A helical minibinder against an antibiotic biosynthesis monooxygenase

The starting design is a minibinder of 74 residues that lays its second and third helices against an antibiotic biosynthesis monooxygenase from Alphaproteobacteria.

Target sequence: MANAESRSPVNKALFVRLRAKPGKEADVEAFLRDGLAAVMEEPDTTTWYALRFGHDDFAIFDTFPGDAGRLAHLAGKVGRALVAKTPELLDGLPKIEDAQVLAYKLTDQSGEVRD

Starting design: MSLRVKRLKQKTIKVGKKTIAKIKEKIAEGKNRAAFLFALQIAKFMLRRVQNSRSEPSFKQMLKSLRLLWKMAQ

Here is the predicted structure of the unmutated complex.
């Protein structure tokens, strides 16, 4: 029915851009790859993507059912580790943008039956 | 919004402002400046969301998140 999307577990988002210091690109990639295990422990972070755009350009894109999940994620293990590692790994500061998700698709949702 | 939840919102805003002030003191001290500048960005984001919210779960979560952020700033 038309209103199911408005109560979605995918509702609020963060987009966080990262620029690696020269020579730290592999360390930033490893840091982001290592973050998945911590995020898997976050029940209110419903999707999470670690992204690389080029040699030194990275991002995290994630979604939440609401503000409480987004707030919990920002102070979660990945967020705290990013704060601590910023001086060592990053050229400048991470750039945070919040967003309202307007639409989404998860292709594996219709092909799997789980109760 | 109930009086209890309104008081929780006001407490959360007060804690958020105190946390921001302490992070600014750390920035002025000069150690780990980049880390505290990012922490400041996070704390300001949290305060803005709470100020514009009526959600009791958001206020409770913000208090938890501010405590964790503050401990990291020590």
């Amino acid at each position: 029915m038309a209103n199911a999307e408005s109560r979605s577990p995918v509702n609020k988002a963060l987009f966080v851009r990262l620029r690696a210091k020269p020579g730290k690109e592999a360390d930033v990639e490893a840091f982001l790859r290592d973050g998945l295990a911590a995020v898997m422990e976050e029940p209110d972070t419903t999707t999470w993507y670690a992204l690389r755009f080029g040699h030194d350009d990275f991002a995290i894109f994630d979604t939440f059912p609401g503000d409480a999940g987004r707030l919990a994620h920002l102070a979660g293990k990945v967020g705290r580790a990013l704060v601590a590692k910023t001086p060592e790994l990053l050229d400048g500061l991470p750039k945070i943008e919040d967003a309202q998700v307007l639409a989404y698709k998860l292709t594996d949702q219709s092909g799997e039956v789980r109760d | 919004m109930s009086l209890r939840v309104k008081r929780l919102k006001q407490k959360t805003i007060k804690v958020g402002k105190k946390t921001i002030a302490k992070i600014k003191e750390k920035i002025a001290e000069g150690k780990n400046r980049a880390a505290f500048l990012f922490a400041l960005q996070i704390a300001k984001f949290m305060l803005r969301r709470v100020q514009n919210s009526r959600s009791e779960p958001s206020f409770k979560q913000m208090l938890k998140s501010l405590r964790l952020l503050w401990k990291m700033a020590q």

On the binder's second helix, Phe38 sits among the target's Leu82, Val83, Pro94 and Ile96, while Gln41 hydrogen bonds to the adjoining target backbone. Farther along, the binder's Phe45 and Met46 meet the target helix that bears Leu71 and Leu74. The third helix also rests on this target helix, through binder residues Gln61, Met62 and Ser65.

All structures and changes in binding described here are computer predictions, with nothing measured at the bench. Each design carries mutations in the binder and is compared with its parent, the best design so far, called the incumbent.

1. The first design has asparagine in place of Ser58 and valine in place of Leu68, both on the third helix. The serine only grazes the target's Asp67, Ala68 and Leu71, and the leucine scarcely meets its Ala75 and Arg80. The pair ranks far higher and becomes the incumbent. Val68 settles against target Ala75 and Arg80, while Asn58 lightly touches target Ala68. The shorter, branched side chain may fit this surface better, although the two mutations cannot be credited separately.

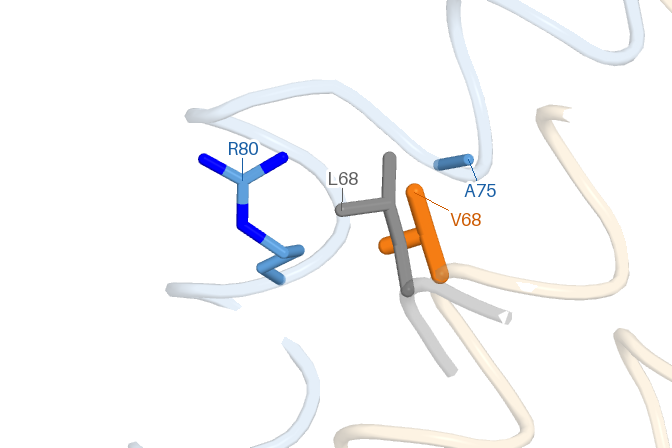
Valine in place of Leu68 beside target Ala75 and Arg80, with the old side chain gray, the new one orange and target residues blue. Only one of the repeated predictions is pictured each time, with dashes for its possible hydrogen bonds; the text counts only contacts that most of the models share.

2. On the second helix, glutamate in place of Ala35 accompanies histidine in place of Gln41. The alanine lies against the target's Val83 and Pro87, and the glutamine hydrogen bonds to the backbone of target Pro94 and Ile96. This design ranks far lower and is dropped. No reliable pose emerges. A charge pressed against a nonpolar patch is a plausible cause, but the histidine may contribute.

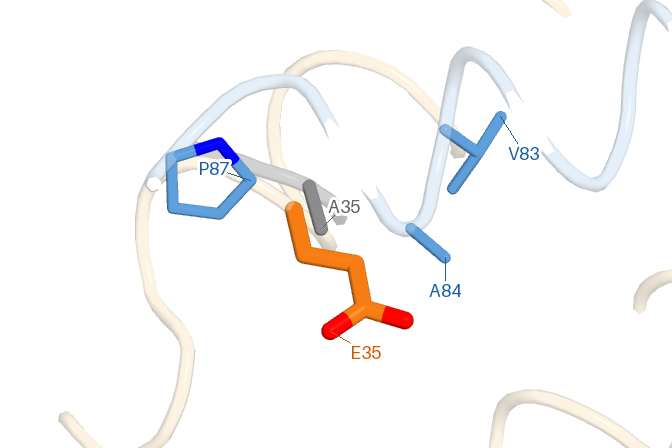
Glutamate in place of Ala35, with target Val83, Ala84 and Pro87.

3. Lysine in place of Pro57 changes a third-helix residue that has no consistent contact with the target. The rank is about the same, so the proline stays. The lysine reaches target Ala68, and binder Asn58 gains a hydrogen bond to that residue's backbone, but binder Phe45 and Ser65 lose their packing against target Leu71. The gains and losses may cancel.

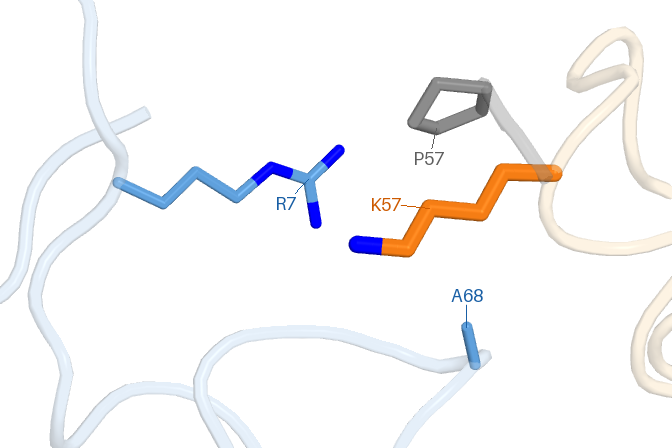
Lysine in place of Pro57, with target Arg7 and Ala68.

4. This design has leucine in place of Ala35, which touches target Val83 and Pro87, and methionine in place of Leu37, which touches target Leu93. It ranks far below the incumbent and cannot be placed on the target with confidence. As in design 2, position 35 has grown, which suggests that space there is tight, though neither design changes it alone.

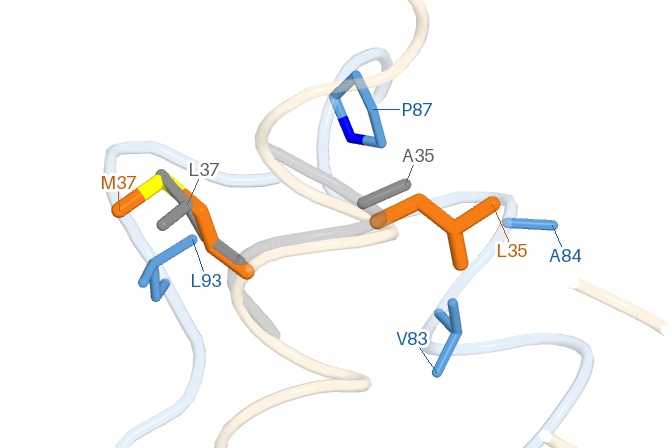
Leucine in place of Ala35 and methionine in place of Leu37, overlaid on the incumbent's pose with target Val83, Ala84, Pro87 and Leu93.

5. Leucine in place of Ala34 is paired with glutamate in place of Gln61. The alanine rests on target Pro87, and the glutamine on target Ala68 and Ala72. The result ranks far lower and is set aside. With no dependable pose, contacts cannot assign the cause. One possibility is that glutamate is costly to shield from water against two alanines that offer its charge no partner.

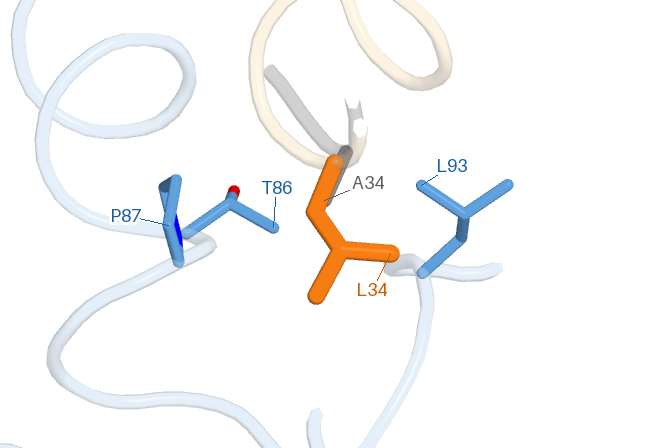
Leucine in place of Ala34, with target Thr86, Pro87 and Leu93.

6. Tryptophan in place of Met72 enlarges a third-helix side chain that lies against the target's Arg80 and Val83. The design ranks far lower, and methionine is kept. The ring meets the same two residues, while binder Ser65 stops packing against target Leu71 and binder Asn58 gains a hydrogen bond to the target backbone. These small shifts do not explain so large a fall; perhaps the site needs methionine's flexibility.

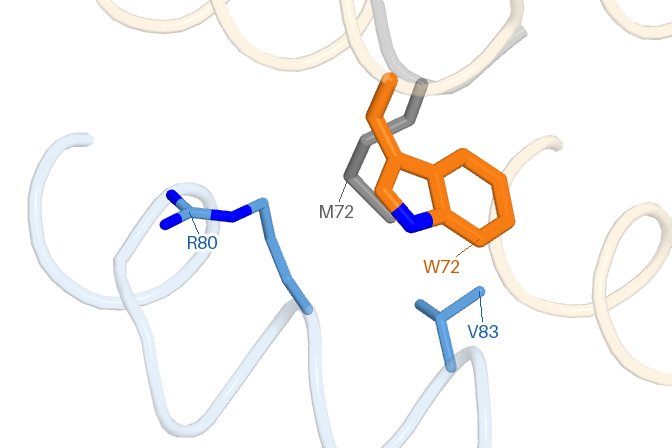
Tryptophan in place of Met72, with target Arg80 and Val83.

7. The second helix takes methionine in place of Phe38 and isoleucine in place of Phe45. The first ring touches target Leu82, Val83, Pro94 and Ile96, and the second touches target Leu14, Arg70, Leu71, Leu74 and Asp98. Together the mutations rank far lower and are discarded. No convincing pose is found. Both replacements are hydrophobic, so the size or flat shape of at least one ring probably matters.

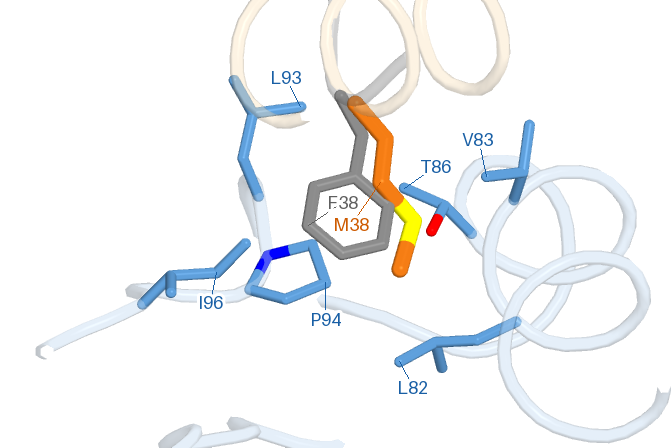
Methionine in place of Phe38, overlaid on the incumbent's pose with target Leu82, Val83, Thr86, Leu93, Pro94 and Ile96.

8. Isoleucine in place of Gln61 alters the residue lying over target Ala68 and Ala72. This single mutation ranks far below the incumbent. Isoleucine still touches both alanines, but binder Ser65, one turn away, loses both its hydrogen bond and its packing with target Leu71. A side chain that branches close to the backbone may keep the third helix from seating as before.

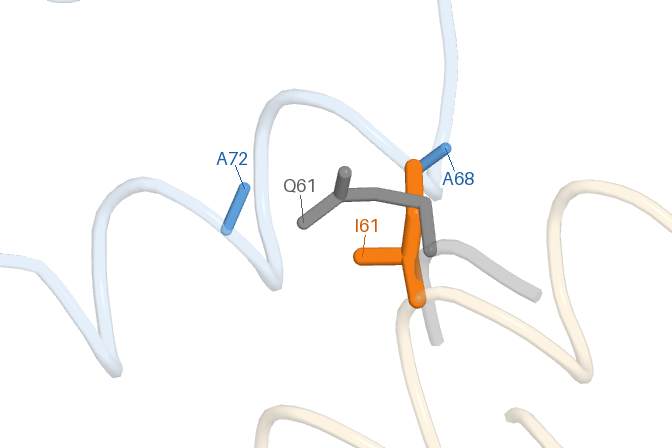
Isoleucine in place of Gln61, with target Ala68 and Ala72.

9. Here there is leucine in place of both Phe38 and Asn58. The phenylalanine contacts target Leu82, Val83, Pro94 and Ile96, whereas the asparagine just brushes target Ala68. The design ranks far lower, and neither mutation is retained. Leu38 no longer reaches target Ile96. Leu58 meets target Asp67, Ala68 and Leu71, while binder Arg49 and Ser65 lose their packing with that leucine. An underfilled site at 38, a nonpolar group at 58, or both could be responsible.

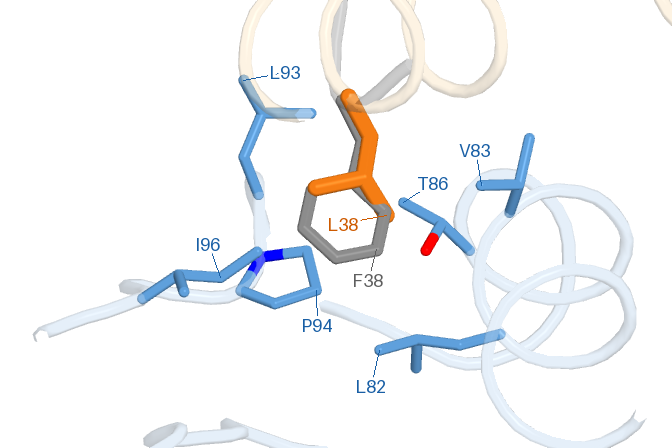
Leucine in place of Phe38, with target Leu82, Val83, Thr86, Leu93, Pro94 and Ile96.

10. Leucine in place of Ala39 lengthens a second-helix residue that hardly reaches target Val83. The design ranks far higher and takes over as incumbent. The leucine now lies against that valine, probably extending the hydrophobic patch around binder Phe38. On the third helix, Asn58 and Met62 gain packing with target Ala68, although binder Ser65 gives up its hydrogen bond.

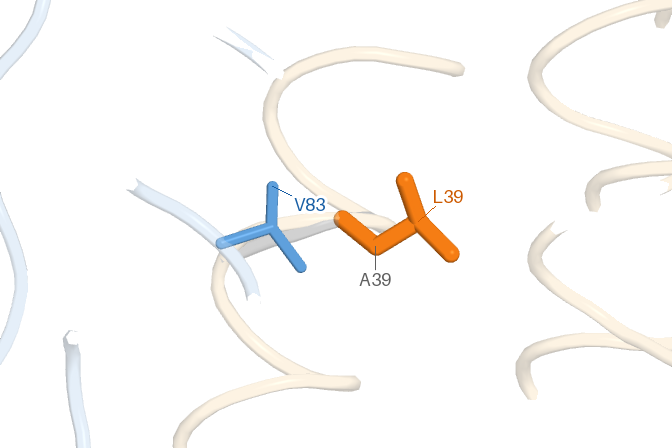
Leucine in place of Ala39, with target Val83.

11. Valine in place of Arg49 comes with glycine in place of Met62. The arginine touches target Asp67 and Leu71 and lies close to target Arg70; the methionine touches target Asp67, Ala68 and Leu71. This design ranks higher, and both mutations are carried forward. Valine keeps the arginine's packing partners, glycine only skims target Leu71, and binder Arg48 forms a salt bridge with target Asp98. Relief of repulsion between two arginines is a likely contribution, though the glycine's share is unknown.

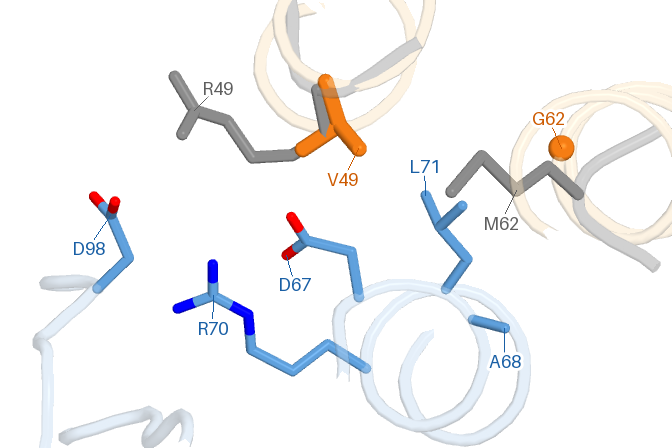
Valine in place of Arg49 and glycine in place of Met62, with target Asp67, Ala68, Arg70, Leu71 and Asp98.

12. The next design has tryptophan in place of Leu39, which rests on target Val83, and aspartate in place of Val68, which rests on target Ala75 and Arg80. It ranks lower, leaving the incumbent in place. Tryptophan reaches target Arg80 and Val83, but binder Ala35 and Met72 lose contact with the latter. Aspartate merely grazes target Ala75 and forms no salt bridge. Crowding by the ring and lost nonpolar packing at 68 are both plausible costs.

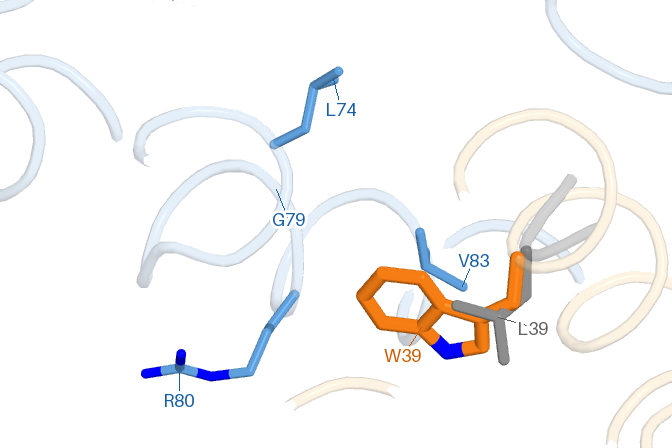
Tryptophan in place of Leu39, with target Leu74, Gly79, Arg80 and Val83.

13. Lysine in place of Arg7 joins isoleucine in place of Val68. The arginine, on the first helix, makes no lasting target contact, and the valine meets target Ala75 and Arg80. The design ranks about level with the incumbent and is not adopted. Lysine also stays clear of the target, and isoleucine keeps the valine's partners, so either branched side chain appears to serve at 68.

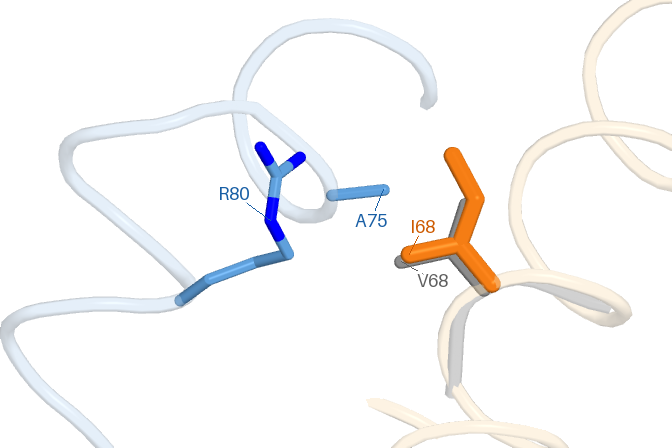
Isoleucine in place of Val68, with target Ala75 and Arg80.

14. This design carries asparagine in place of Arg48 and tryptophan in place of Ser65. The arginine pairs with target Asp98, and the serine hydrogen bonds to the backbone of target Leu71. It ranks far lower and is dropped. Both polar links disappear. The tryptophan covers target Leu71, Ala72 and Ala75, while binder Met46 and Gln61 lose contacts with the same helix. The ring may act as a wedge, but its effect cannot be separated from the lost salt bridge.

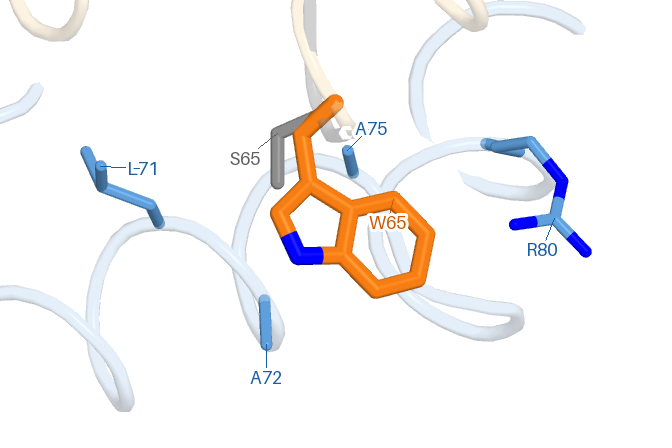
Tryptophan in place of Ser65, with target Leu71, Ala72, Ala75 and Arg80.

15. Tryptophan in place of Asn58 changes a residue that now hydrogen bonds to the backbone of target Ala68. The design ranks far lower, so asparagine remains. The ring lies against target Asp67 and Ala68 without making that bond, and several contacts shift along both binder helices. This position seems to suit a small polar group better than added bulk, which is consistent with design 9.

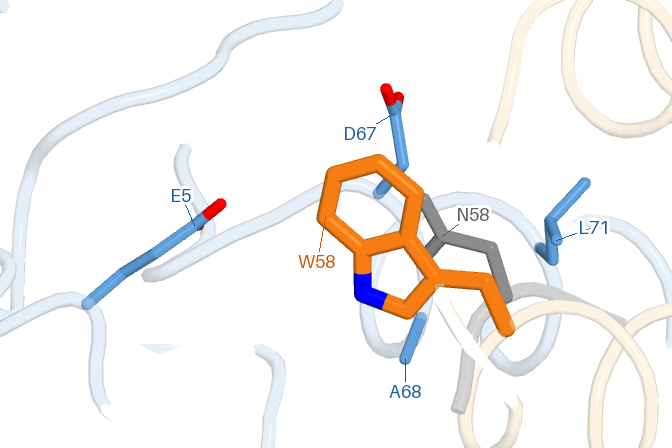
Tryptophan in place of Asn58, with target Glu5, Asp67, Ala68 and Leu71.

16. Arginine in place of Phe38 replaces the ring that now contacts target Leu82, Val83, Leu93, Pro94 and Ile96. The result ranks far below the incumbent. The binder adopts a different pose, with the arginine against target Ala75 and Arg80, close to the latter's positive charge. The nonpolar site presumably cannot accommodate a charged group, and the rearrangement suggests that Phe38 anchors the original pose.

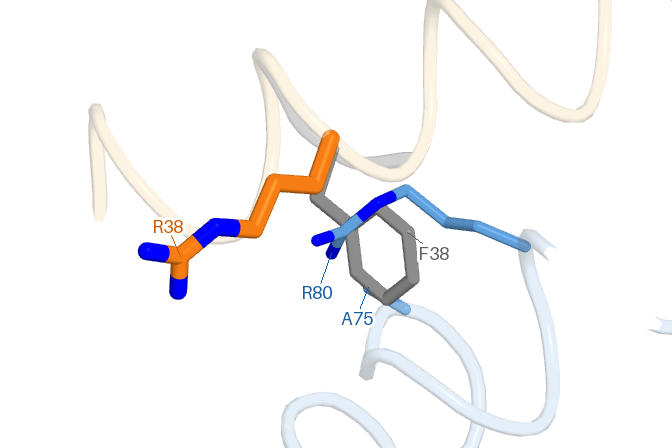
Arginine in place of Phe38, with target Ala75 and Arg80 and the incumbent overlaid on the new pose.

17. Aspartate in place of Asn58 puts an acid where an amide hydrogen bonds to the backbone of target Ala68. The rank hardly moves, and the incumbent stands. Aspartate preserves the bond despite lying near the negative charge of target Asp67. Size and hydrogen bonding appear to count for more here than charge.

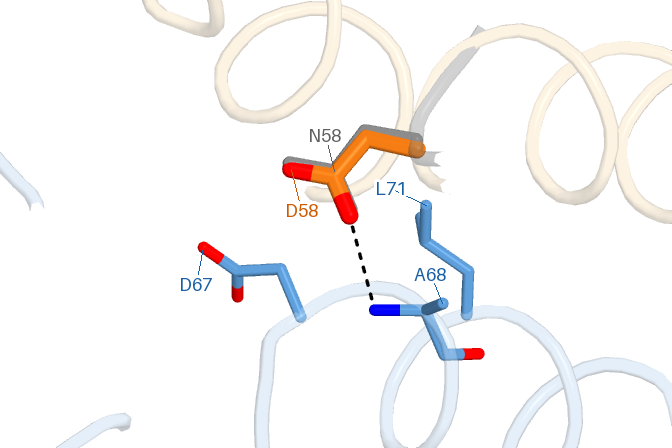
Aspartate in place of Asn58, with target Asp67, Ala68 and Leu71.

18. Leucine in place of Gln41 exchanges a residue that touches target Ile96 and hydrogen bonds to its backbone and that of target Pro94. The design ranks about the same, and glutamine is retained. Leucine makes only glancing contact with target Leu93 and Pro94, while binder Ala34 and Leu37 regain packing nearby. The hydrogen bonds may add little overall, or the regained packing may compensate for them.

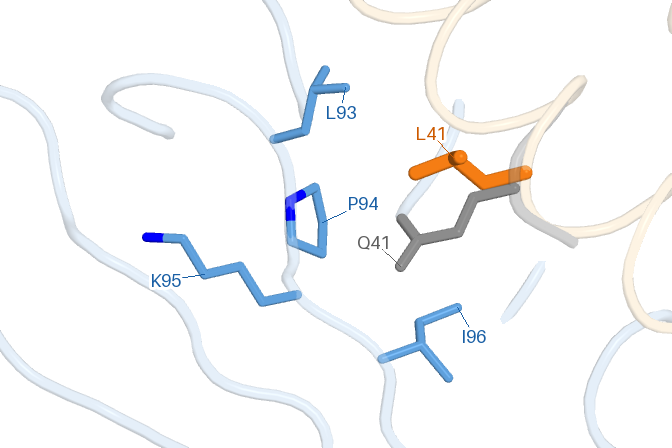
Leucine in place of Gln41, with target Leu93, Pro94, Lys95 and Ile96.

19. Leucine in place of Ala34 is combined with isoleucine in place of Val49. The alanine now just brushes target Thr86, Gly92 and Leu93, and the valine lies against target Asp67 and Leu71. The rank is essentially unchanged, and neither mutation is kept. Leucine packs more fully against the alanine's neighbours, and isoleucine holds the valine's contacts. Tolerance of Leu34 points toward Glu61 as the trouble in design 5, although the parent designs differ.

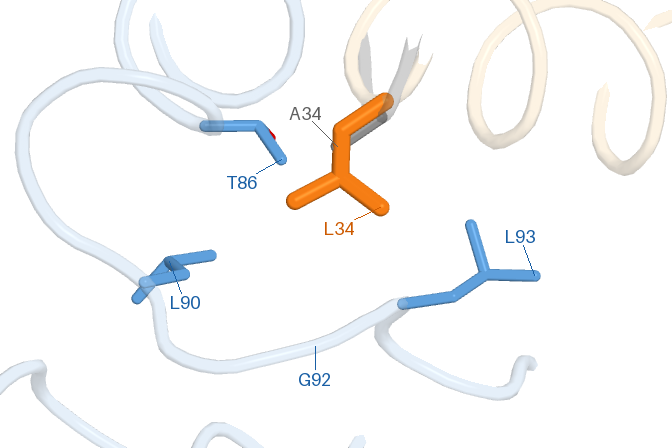
Leucine in place of Ala34, with target Thr86, Leu90, Gly92 and Leu93.

The best of the series is design 11, which ranks far higher than the start and has a confidently predicted interface. It carries leucine in place of Ala39, valine in place of Arg49, asparagine in place of Ser58, glycine in place of Met62 and valine in place of Leu68.

Final design: MSLRVKRLKQKTIKVGKKTIAKIKEKIAEGKNRAAFLFLLQIAKFMLRVVQNSRSEPNFKQGLKSLRVLWKMAQ

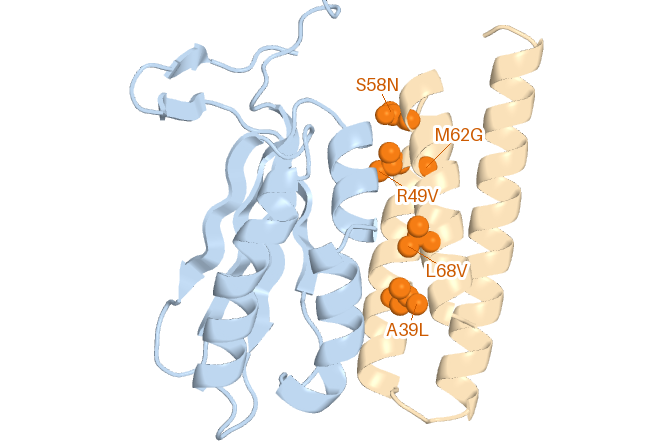
The whole final complex, with the target pale blue, the binder pale orange and the side chains that differ from the start as orange spheres.

The predictions favor a binder with a closely fitted, mostly nonpolar face. Its Phe38 fills the site between target Val83 and Ile96, supported by leucine at 39, while its Phe45 and Met46 cover the area around target Leu74. Near target Arg80, the favored side chains are valine or isoleucine at binder position 68 and methionine at 72. Valine or isoleucine also suits position 49, where arginine would face target Arg70, though that gain is seen only alongside glycine at 62.

Among the binder's polar positions, the predictions favor asparagine or aspartate at 58, to hydrogen bond with the target backbone, and glutamine at 61. Arg48 and Ser65, changed only as a pair, seem worth keeping, whereas Gln41 can give way to leucine. The clearest things to avoid are arginine at 38, isoleucine at 61 and tryptophan at 58 or 72. Paired mutations also caution against enlarging Ala35, shrinking the phenylalanines or placing an acid at 61 or 68. For predicted binding to this target, matching each side chain to the space and polarity of its site appears to matter more than adding hydrophobic bulk.